The target is a DUF3077 domain-containing protein from Pseudomonas, and the sequence shown may be one domain of it.

Target: MVASENISEMTMKKLVPDPPVTDLTYQAAKSQATQVMDILSNTILQYLDAEAPDLRSTLLENMSTQTALLHALLAHIKAQEAQA

The site is mostly helical. Its nonpolar patches, Ile39, Leu45, Leu55 and Leu59, sit among polar residues such as Gln35, Asn42, Gln46, Asn62, Thr65 and Gln66. Acids are scattered through it: Asp38, Asp49, Glu51 and Glu61. A loop adds Leu15 and Val16.

The binder is an antibody Fv. Its residues carry the prefix H: or L: for heavy or light chain, and residues without a prefix belong to the target. Numbering runs sequentially along each chain.

Starting design: VH: EVQLQQSGPDLVKPGASVKISCKTSGYTFTNPYMHWVKQSHGKSLEWIGGINTRSGRASYNQKFKDKATMTVDKSSSTGYMELRSLTSEDSAVYYCTRGSYDSRSRNTLAYWGQGTLVTVSS VL: DIQMTQTTSSLSASLGDRVTITCSASQGIHNSLNWYQQKPDGTVKLLIYYASNLASGVPSRFSGSGSGTDYSLTISNLEPEDIATYYCQQSLIFPFTFGGGTKLEIK

This is the structural model for those sequences.
């Protein structure tokens, strides 16, 4: 990478966030919702069997984030189906 | 003892496809996921995707969704990953991994195969 | 996607040293951070899960700490078998993502 392009590309990559859920196609949103359901399922199972308070707290925070993402994806899917 | 045994190395031509196998032994069903990871020459690890070996449902890293296809054969406890339209950028070591069935570490990559070297050369 | 960064790509230390390897995430990952050891022969093993929990069979000289976006792996008494590359990885959401690795060498 040339020095000036290297800096610009690094800055642009760091400043470009992941696309919002609302930019996903219908099929991409359904696929991503399935992915979130899979990891959330495992996190729930970990939480149900965890005994250490710090681990339980961590798993609750993980589940909260995963649940929020799933909610956003389902809302997007619902909106797309209403437009069809 | 959990063991993941992968197929041997492949030397392939650009444009071809390769199918890597990963046989699991000693693993219990409580965590059905098998994952695939790419390691480019001496560098970073990239998660390709994971497949629920019970349902056959796969989750792909978007980067690899048009490159890789994961499948399972439940009767032989063997997972497969096919890489298609190979280029020199696909030359790497590919690992299969499985999450732990320990309740505390299910979302980890606890067990790893030995890796399969794929070399794409003209 | 959550980006994981290990700014130190290579580290040199003496036997018996205390070594710390760092890792940062592009967003908070709520301690959903794992550490892996890759030996020179390519063998990979889980060391630490959820930031600070020691995986089964891993020597107690390994420990993990951190929170939010900043995490570290510490080896308290470097042994010859600890020559390896160490990777952090987040497991909060798919895609799972890894740091670039820190190669540990003995002086």
């Amino acid at each position: 990478m040339v020095a000036s392009e290297n800096i610009s590309e690094m800055t642009m990559k760091k400043l470009v966030p992941d696309p919002p859920v609302t930019d996903l196609t219908y099929q991409a949103a359904k696929s991503q919702a399935t992915q979130v359901m899979d990891i959330l399922s495992n996190t729930i199972l970990q939480y149900l069997d965890a005994e250490a308070p710090d681990l339980r707290s961590t798993l609750l925070e993980n589940m909260s984030t995963q649940t929020a993402l799933l909610h956003a994806l389902l809302a997007h899917i619902k909106a797309q189906e209403a437009q069809a | 003892e959990v063991q993941l045994q992968q197929s041997g190395p492949d030397l392939v031509k650009p444009g071809a496809s390769v199918k890597i196998s990963c046989k699991t032994s000693g693993y219990t069903f409580t965590n059905p996921y098998m994952h695939w990871v790419k390691q480019s020459h001496g560098k970073s690890l990239e998660w390709i995707g994971g497949i629920n070996t019970r349902s056959g449902r796969a989750s792909y890293n978007q980067k690899f969704k048009d490159k890789a296809t994961m499948t399972v054969d439940k009767s032989s406890s063997t997972g497969y990953m096919e890489l298609r339209s190979l280029t020199s950028e696909d030359s790497a070591v590919y690992y299969c991994t499985r999450g732990s069935y320990d309740s505390r570490s299910r979302n980890t990559l606890a067990y790893w195969g030995q890796g399969t070297l794929v070399t794409v050369s003209s | 996607d959550i980006q994981m960064t290990q700014t130190t790509s290579s580290l040199s230390a003496s036997l018996g040293d205390r070594v710390t390897i760092t890792c940062s995430a592009s967003q908070g990952i709520h301690n959903s951070l794992n550490w892996y050891q890759q030996k020179p022969d390519g063998t990979v093993k889980l060391l630490i899960y959820y930031a600070s929990n020691l995986a089964s069979g891993v020597p107690s000289r390994f420990s993990g700490s951190g929170s939010g976006t900043d995490y570290s792996l510490t080896i308290s008494n470097l042994e010859p078998e600890d020559i390896a590359t160490y990777y952090c990885q987040q497991s909060l959401i798919f895609p799972f993502t890894f740091g670039g690795g820190t190669k540990l060498e003995i002086k």

Structures and binding outcomes alike are computed estimates drawn from predicted interfaces; nothing here has been measured. Each mutant is compared with the parent sequence, which is replaced only when a mutant is predicted to be better.

### L:L92N

L:Leu92 sits in CDR-L3. What happens when this nonpolar side chain becomes a polar asparagine?

The mutant comes out behind in the prediction, so the parent sequence stays. L:Leu92 lies against Asn62 and Thr65, and its backbone hydrogen-bonds to Gln66. With asparagine the model settles on no placement it trusts, so no new contacts can be read. The loss of nonpolar bulk is a likely reason.

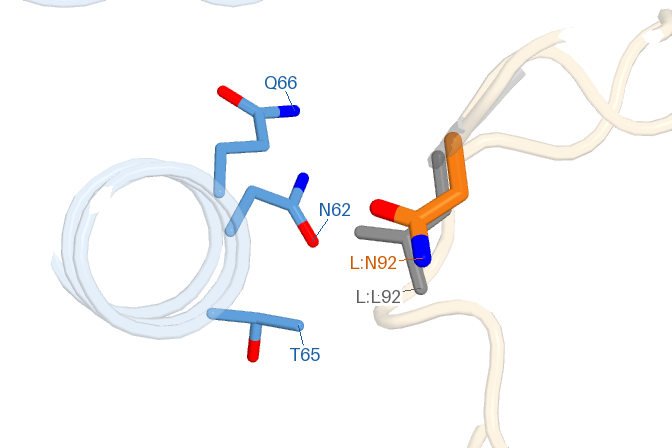
Close-up of L:L92N, with the old side chain in gray, the new one in orange and target residues Asn62, Thr65 and Gln66 in blue. Each close-up shows one of several predicted models, with close polar atoms joined by dashes; the text follows the consensus of the predictions, so the two can differ.

### H:S103L/H:N107T/L:L92H

Two substitutions fall in CDR-H3 and one in CDR-L3. Can a larger nonpolar residue at H:103 make up for changes at the other two positions?

This is a poorer predicted binder, and the parent sequence is kept. H:Ser103 rests against Asp49. H:Asn107 touches Ile39 and Gln46 and hydrogen-bonds to Asn42 and Thr43. The mutant's pose is too uncertain to show what replaces these contacts. Leucine offers nothing polar to an acid like Asp49, which may contribute, but the three effects cannot be separated.

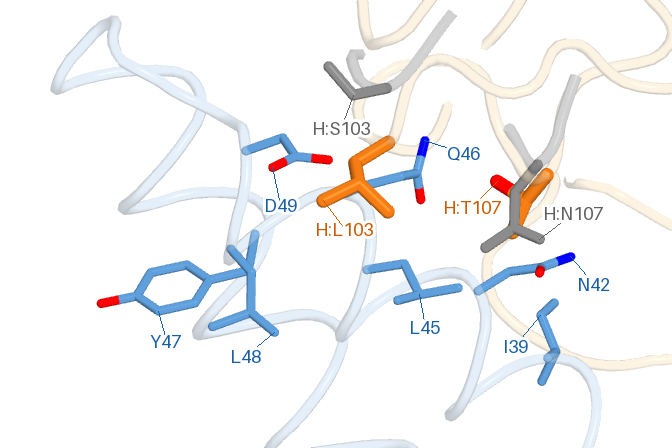
Close-up of H:S103L/H:N107T laid onto the earlier design's pose, with target residues Ile39, Asn42, Leu45, Gln46, Tyr47, Leu48 and Asp49.

### H:N107D

Aspartate is nearly the same size as asparagine but carries a negative charge. Does H:107, in CDR-H3, accept it?

The mutant falls behind the parent sequence in the prediction and is not carried forward. The parent's H:Asn107 hydrogen-bonds to Asn42 and Thr43 and lies against Ile39 and Gln46, while the aspartate version has no dependable pose. Since size hardly changes, the added charge is the probable cause, on a surface that already holds Asp38 and Asp49.

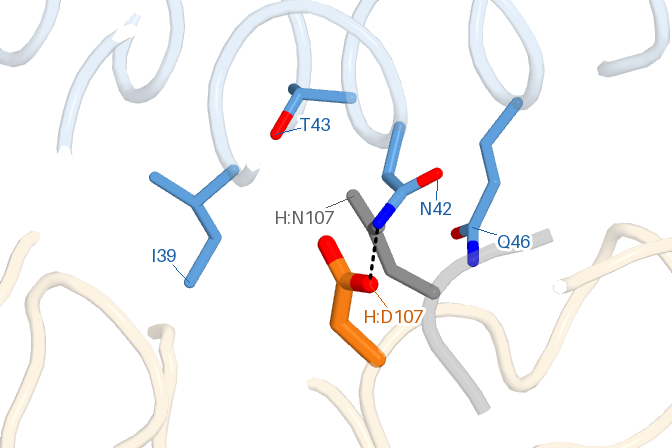
Close-up of H:N107D, with target residues Ile39, Asn42, Thr43 and Gln46.

### L:N31K

L:Asn31, in CDR-L1, rests against Thr58. What does a long, positively charged lysine do there?

It gives a better predicted binder, and L:Lys31 joins the parent sequence. The direct contacts do not explain this, because lysine only grazes Thr58. Elsewhere, H:Ser59 gains a hydrogen bond to Asp38. A positive charge may simply suit a surface rich in acids, though the model shows no salt bridge here.

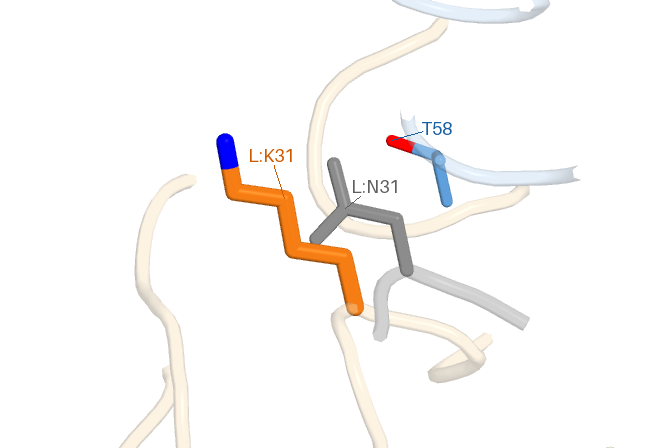
Close-up of L:N31K, with target residue Thr58.

### H:Y33I/L:Y50I/L:F94L/L:F96L

Four aromatic residues, in CDR-H1, CDR-L2 and CDR-L3, become aliphatic. Is being nonpolar enough?

The mutant is a far poorer predicted binder, and the parent sequence stands. L:Tyr50 hydrogen-bonds to Gln46 and covers Leu55 and Leu59, L:Phe94 lies on Gln35 and Ile39, and L:Phe96 lies on Ile39. H:Tyr33 makes only slight contact. No trustworthy pose remains. Losing so many aromatic rings at once probably matters, but no single position can be blamed.

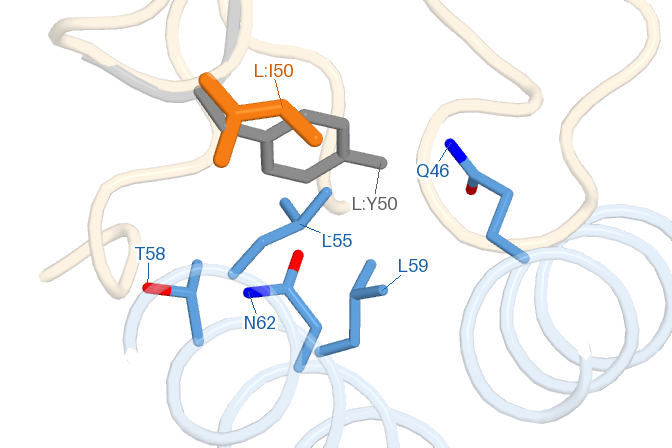
Close-up of L:Y50I laid onto the earlier design's pose, with target residues Gln46, Leu55, Thr58, Leu59 and Asn62.

### L:H30V

L:His30, in CDR-L1, touches Glu61 and hydrogen-bonds to Thr65. Can small, nonpolar valine replace it?

The mutant comes out ahead in the prediction and becomes the parent sequence. The hydrogen bond to Thr65 goes, but the backbone bond to Asn62 remains, and valine rests against Glu61 and Asn62. Nearby, L:Gln27 gains a hydrogen bond to the backbone of Val16, and L:Leu92 reaches Leu15 and Gln66. The H:Ser59 bond to Asp38 and a backbone bond from L:Asp1 to Asp18 are lost. The nonpolar gains around Leu15 may outweigh these losses.

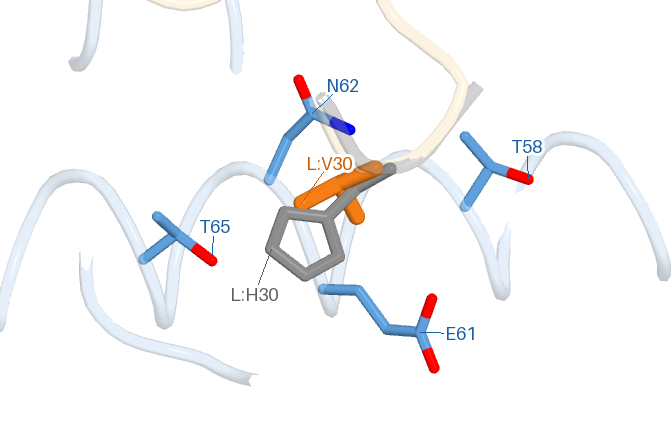
Close-up of L:H30V, with target residues Thr58, Glu61, Asn62 and Thr65.

### H:S59G/L:S32Q/L:L92I

H:Ser59 is in CDR-H2, L:Ser32 in CDR-L1 and L:Leu92 in CDR-L3. Are these modest swaps tolerated together?

They are not: the mutant is a far poorer predicted binder, and the parent sequence is retained. Before the change, H:Ser59 lies on Gln35, L:Ser32 hydrogen-bonds to Asn62, and L:Leu92 spans Leu15, Asn62 and Gln66. Afterwards the pose cannot be trusted. Glycine has no side chain to replace serine's contact, but the share of each substitution is unknown.

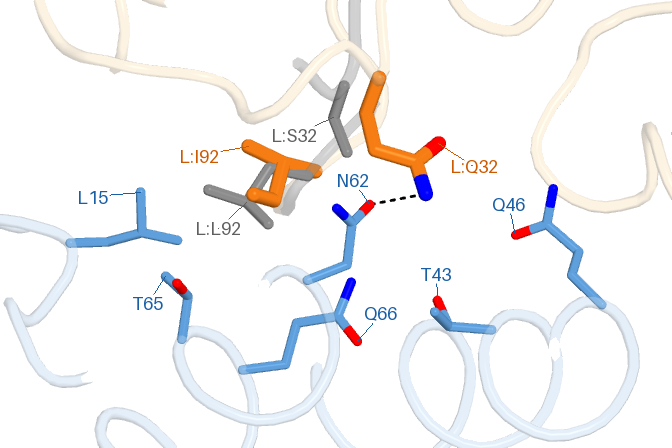
Close-up of L:L92I/L:S32Q, with target residues Leu15, Thr43, Gln46, Asn62, Thr65 and Gln66.

### L:Y50D/L:N53G/L:L92V

Two CDR-L2 substitutions join one in CDR-L3. What if the ring at L:50 gives way to a small acid?

The prediction puts this mutant behind, and the parent sequence remains. The binder now sits differently on the target. L:Asp50 has no steady contact where L:Tyr50 met Gln46, Leu55 and Leu59, and L:Val92 meets Gln32 instead of its former partners. L:Asn53 made only slight contact to begin with. Aspartate cannot supply the nonpolar surface of tyrosine, a plausible part of the loss.

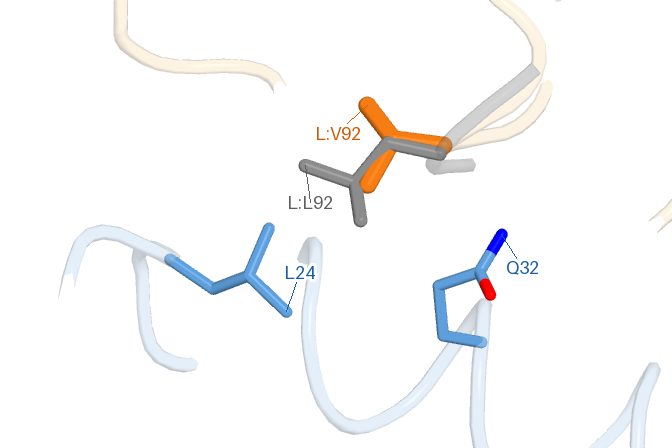
Close-up of L:L92V, with the old binder laid onto the new pose and target residues Leu24 and Gln32.

### L:V30I/L:Y50H/L:L92P/L:F94V

Here all three light-chain CDRs change. Can the light chain absorb this much alteration?

The mutant falls far behind in the prediction, leaving the parent sequence in place. The parent's contacts at these positions run from Gln35 and Ile39, through Gln46, Leu55 and Leu59, to Glu61, Asn62 and Gln66. None can be placed with confidence in the mutant. Valine at L:94 lacks phenylalanine's aromatic surface, one possible factor among four.

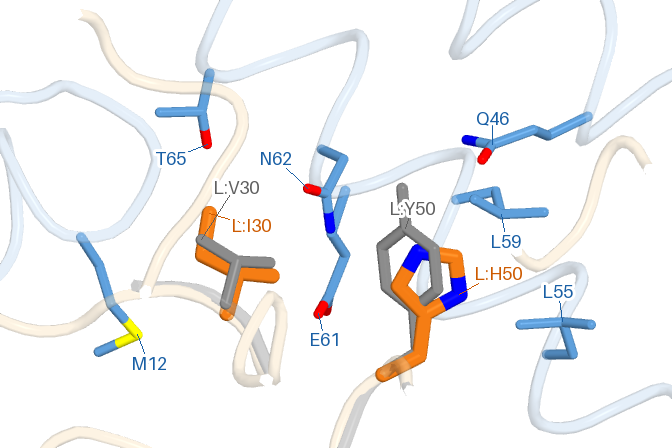
Close-up of L:V30I/L:Y50H laid onto the earlier design's pose, with target residues Met12, Gln46, Leu55, Leu59, Glu61, Asn62 and Thr65.

### L:G28R

L:Gly28, in CDR-L1, just brushes Leu15. Would a long, positive arginine find an acid to pair with?

It finds none, and the result is a poorer predicted binder, so the parent sequence stays. L:Arg28 makes no steady contact. Meanwhile L:Gln27 loses its bond to the backbone of Val16, and L:Leu92 and L:Ile93 both lose Leu15. Replacing the smallest residue with a bulky one probably disturbs its neighbors.

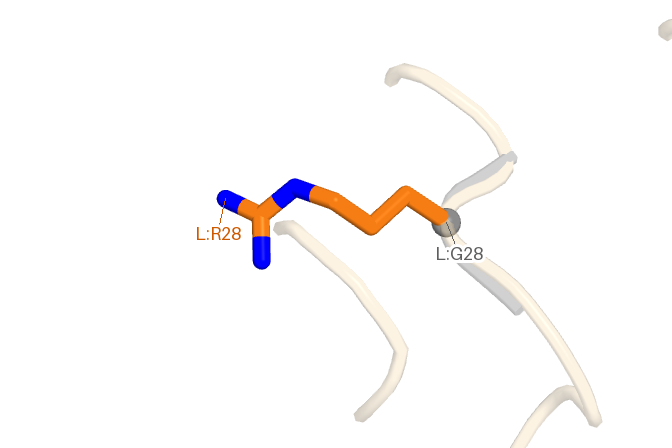
Close-up of L:G28R, with the old binder laid onto the new pose and no target residue close enough to be drawn.

### H:S103K/H:R106P/L:F94Y

Two CDR-H3 positions change, and L:Phe94 in CDR-L3 gains a hydroxyl. Does lysine suit H:103, close to Asp49?

This mutant is a better predicted binder and becomes the parent sequence. H:Lys103 stays against Asp49 and forms a salt bridge with Glu51, in keeping with opposite charges. H:Pro106 keeps only Gln46, where arginine also met Asn42 and Leu45. L:Tyr94 still covers Gln35 and Ile39, and H:Ser59 again hydrogen-bonds to Asp38. The three substitutions share the credit.

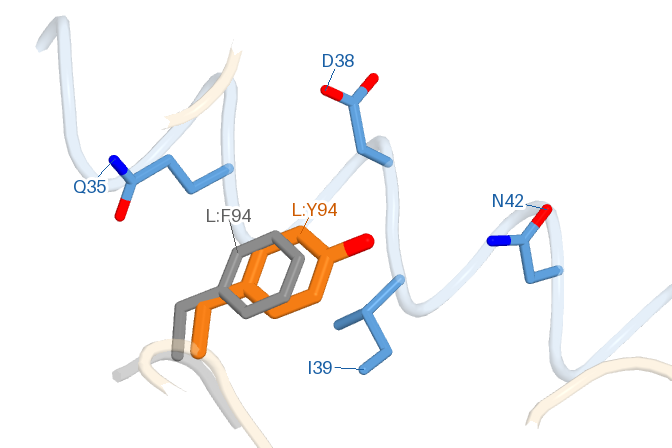
Close-up of L:F94Y, with target residues Gln35, Asp38, Ile39 and Asn42.

### H:P106F/L:V30F/L:K31G

Phenylalanine enters CDR-H3 and CDR-L1, while L:Lys31 becomes glycine. Do bigger aromatic surfaces help?

The mutant is a far poorer predicted binder, and the parent sequence holds. Yet H:Phe106 touches Asn42, Leu45 and Gln46, more than proline did, and L:Phe30 reaches Glu61 and Thr65. The pose shifts, and L:Phe30 gives up Asn62. These contacts do not account for so large a drop, though losing lysine's positive charge may contribute.

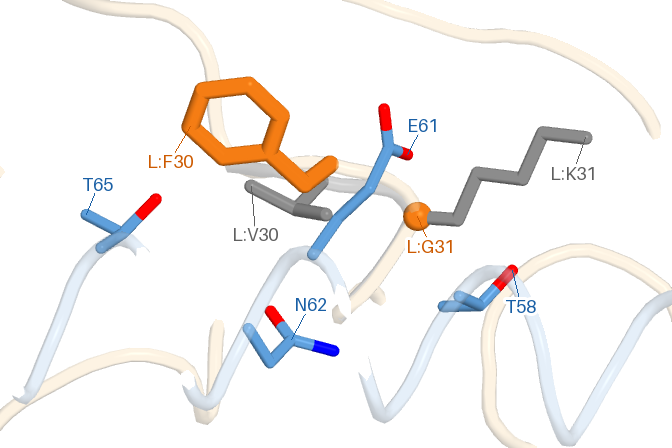
Close-up of L:V30F/L:K31G, with the old binder laid onto the new pose and target residues Thr58, Glu61, Asn62 and Thr65.

### L:S32L

L:Ser32, in CDR-L1, hydrogen-bonds to Asn62. What if it becomes leucine?

This single substitution puts the mutant far behind in the prediction, and the parent sequence is unchanged. Leucine's side chain cannot hydrogen-bond, and it is bulkier, so the contact with Asn62 is probably forfeited. The model offers no reliable pose to confirm that.

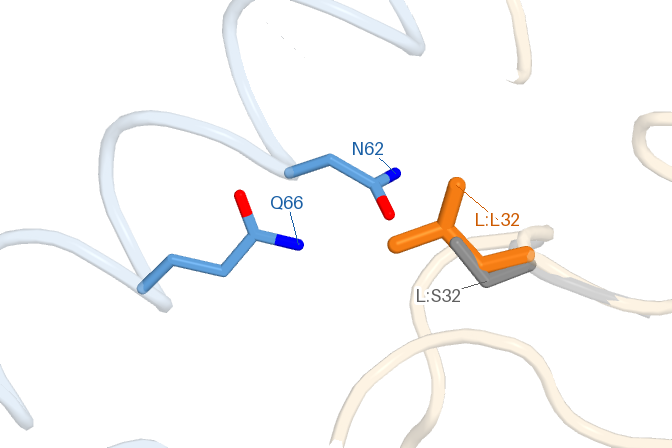
Close-up of L:S32L laid onto the earlier design's pose, with target residues Asn62 and Gln66.

### H:R57S

H:Arg57, in CDR-H2, forms a salt bridge with Asp38. How much does the prediction depend on it?

Very little: the mutant ranks about level with the parent sequence, which is kept. H:Ser57 has no steady contact, so the salt bridge disappears at no clear cost. Perhaps the other contacts around Asp38 and Gln35 are enough.

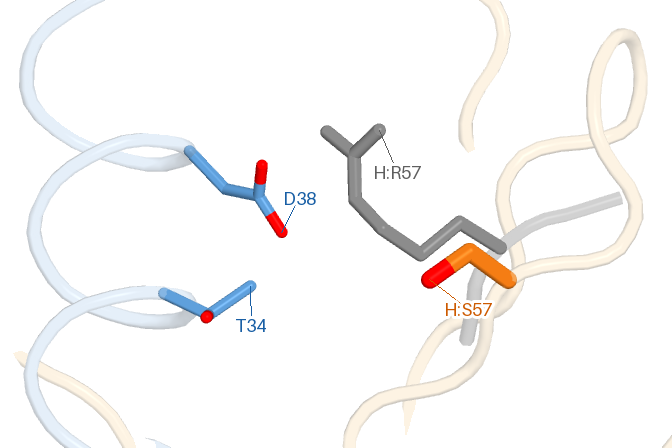
Close-up of H:R57S, with target residues Thr34 and Asp38.

### H:Y101S

H:Tyr101 is in CDR-H3 but makes no steady contact with the target. Does removing its ring matter?

The two are practically indistinguishable in the prediction, and the parent sequence stays. Serine makes no steady contact either, so a neutral result fits what the model shows.

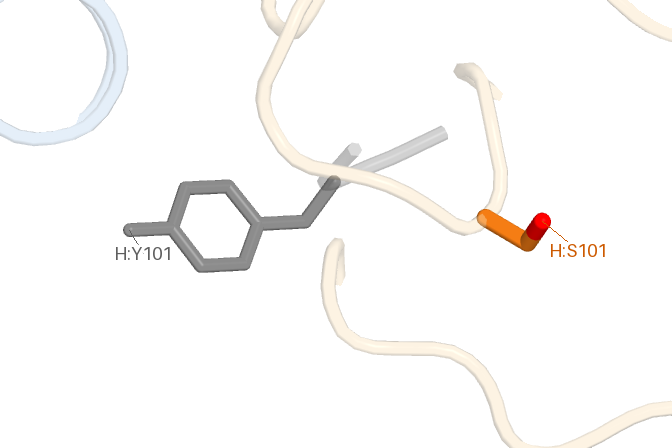
Close-up of H:Y101S, with the old binder laid onto the new pose and no target residue close enough to be drawn.

### H:R54N/H:R57G/H:T108V/L:N53G

Two arginines leave CDR-H2, valine enters CDR-H3 and glycine enters CDR-L2. What does the prediction make of giving up both positive charges?

The mutant comes out ahead, and all four substitutions enter the parent sequence. H:Arg54 made no steady contact, and H:Gly57 gives up the salt bridge with Asp38. H:Val108 now brushes Ile39, Asn42 and Gln46, H:Tyr101 settles on Gln46, and H:Lys103 lies against Glu51. A hydrogen bond from H:Asn107 to Thr43 is lost. The firmer CDR-H3 contacts may explain the gain, but no one substitution can claim it.

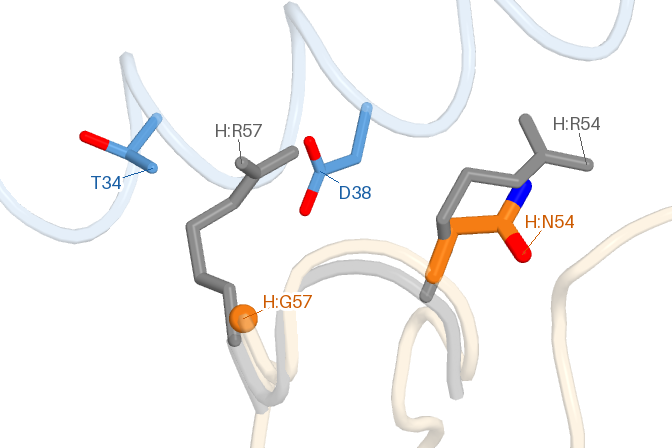
Close-up of H:R57G/H:R54N, with target residues Thr34 and Asp38.

### H:N31R/H:P106T/H:V108L/L:Y50F

Three heavy-chain substitutions accompany the loss of one hydroxyl at L:50. Can new polar contacts pay for it?

The mutant is a poorer predicted binder, so the parent sequence remains. H:Thr106 hydrogen-bonds to Asn42, and H:Tyr33 and L:Tyr94 both hydrogen-bond to Asp38. Against that, L:Phe50 still covers Leu55 and Leu59 but loses Gln46, and H:Tyr101 lets go of Leu45 and Gln46. Phenylalanine has no hydroxyl to bond with Gln46, a likely part of the cost.

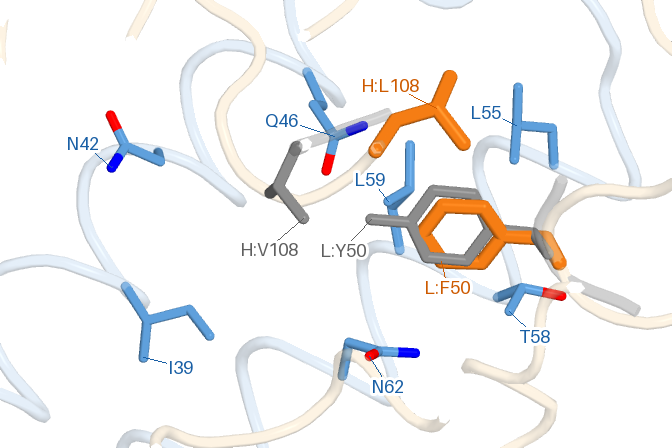
Close-up of L:Y50F/H:V108L, with target residues Ile39, Asn42, Gln46, Leu55, Thr58, Leu59 and Asn62.

### H:N31K/H:Y101F/L:G28L/L:Y50W

Lysine enters CDR-H1, while CDR-H3, CDR-L1 and CDR-L2 each change one residue. Does a new charge near Asp49 carry the set?

It does not: the mutant is a far poorer predicted binder, and the parent sequence stands. H:Lys31 does form a salt bridge with Asp49, but the pose shifts. L:Trp50 loses Gln46 and Leu59, H:Phe101 loses Leu45 and Gln46, and the light-chain contacts with Leu15 and Val16 vanish. Leucine in place of L:Gly28 may crowd that loop, though the effects cannot be separated.

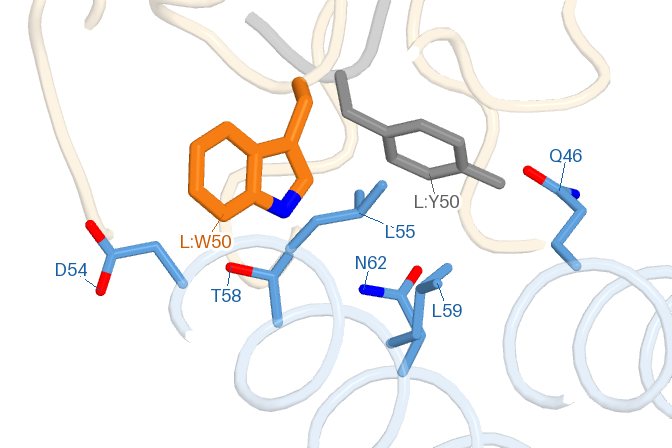
Close-up of L:Y50W, with target residues Gln46, Asp54, Leu55, Thr58, Leu59 and Asn62.

### The design that results

The best design is therefore the parent sequence formed by H:R54N/H:R57G/H:T108V/L:N53G on top of the earlier gains. It is predicted to bind far better than the starting design.

Final design: VH: EVQLQQSGPDLVKPGASVKISCKTSGYTFTNPYMHWVKQSHGKSLEWIGGINTNSGGASYNQKFKDKATMTVDKSSSTGYMELRSLTSEDSAVYYCTRGSYDKRSPNVLAYWGQGTLVTVSS VL: DIQMTQTTSSLSASLGDRVTITCSASQGIVKSLNWYQQKPDGTVKLLIYYASGLASGVPSRFSGSGSGTDYSLTISNLEPEDIATYYCQQSLIYPFTFGGGTKLEIK

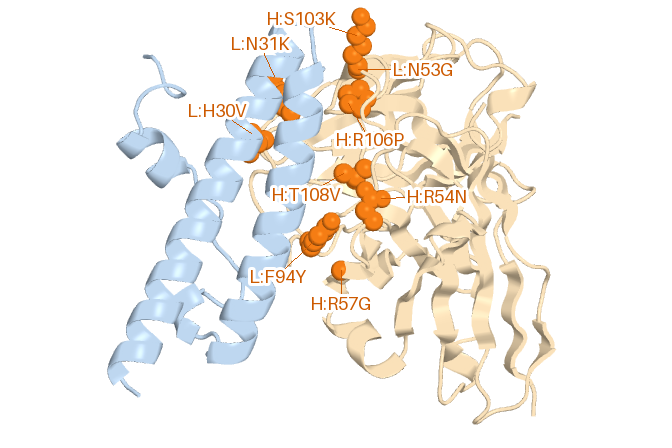
The whole final complex, with the target in pale blue, the binder in pale orange and the side chains that differ from the start as orange spheres.

### What this target wants from a binder

The predictions favor a light chain that covers the helices with a few well-fitted side chains. L:50 favors tyrosine, which joins a hydrogen bond to Gln46 with cover over Leu55 and Leu59. Isoleucine, aspartate, histidine, phenylalanine and tryptophan all appear in mutants that fall behind, though always in company. L:92 favors leucine, against Leu15, Asn62, Thr65 and Gln66; asparagine falls behind on its own, and other replacements do so in combination. L:94 favors an aromatic ring over Gln35 and Ile39.

In CDR-L1, the predictions favor small residues: serine at L:32, valine at L:30 and glycine at L:28. Leucine at L:32 and arginine at L:28 each fall behind alone. Lysine at L:31 is favored, although its contacts do not show why.

On the heavy chain, H:107 favors neutral asparagine over aspartate, and H:103 seems to suit lysine, beside Asp49 and Glu51, though it arrived with other substitutions. Positive charge is not a general remedy: H:Arg57 could be replaced by serine at no clear cost despite its salt bridge. What to avoid, then, is added negative charge at H:107, bulk in CDR-L1, and trading the light chain's fitted contacts for a new charge pair elsewhere.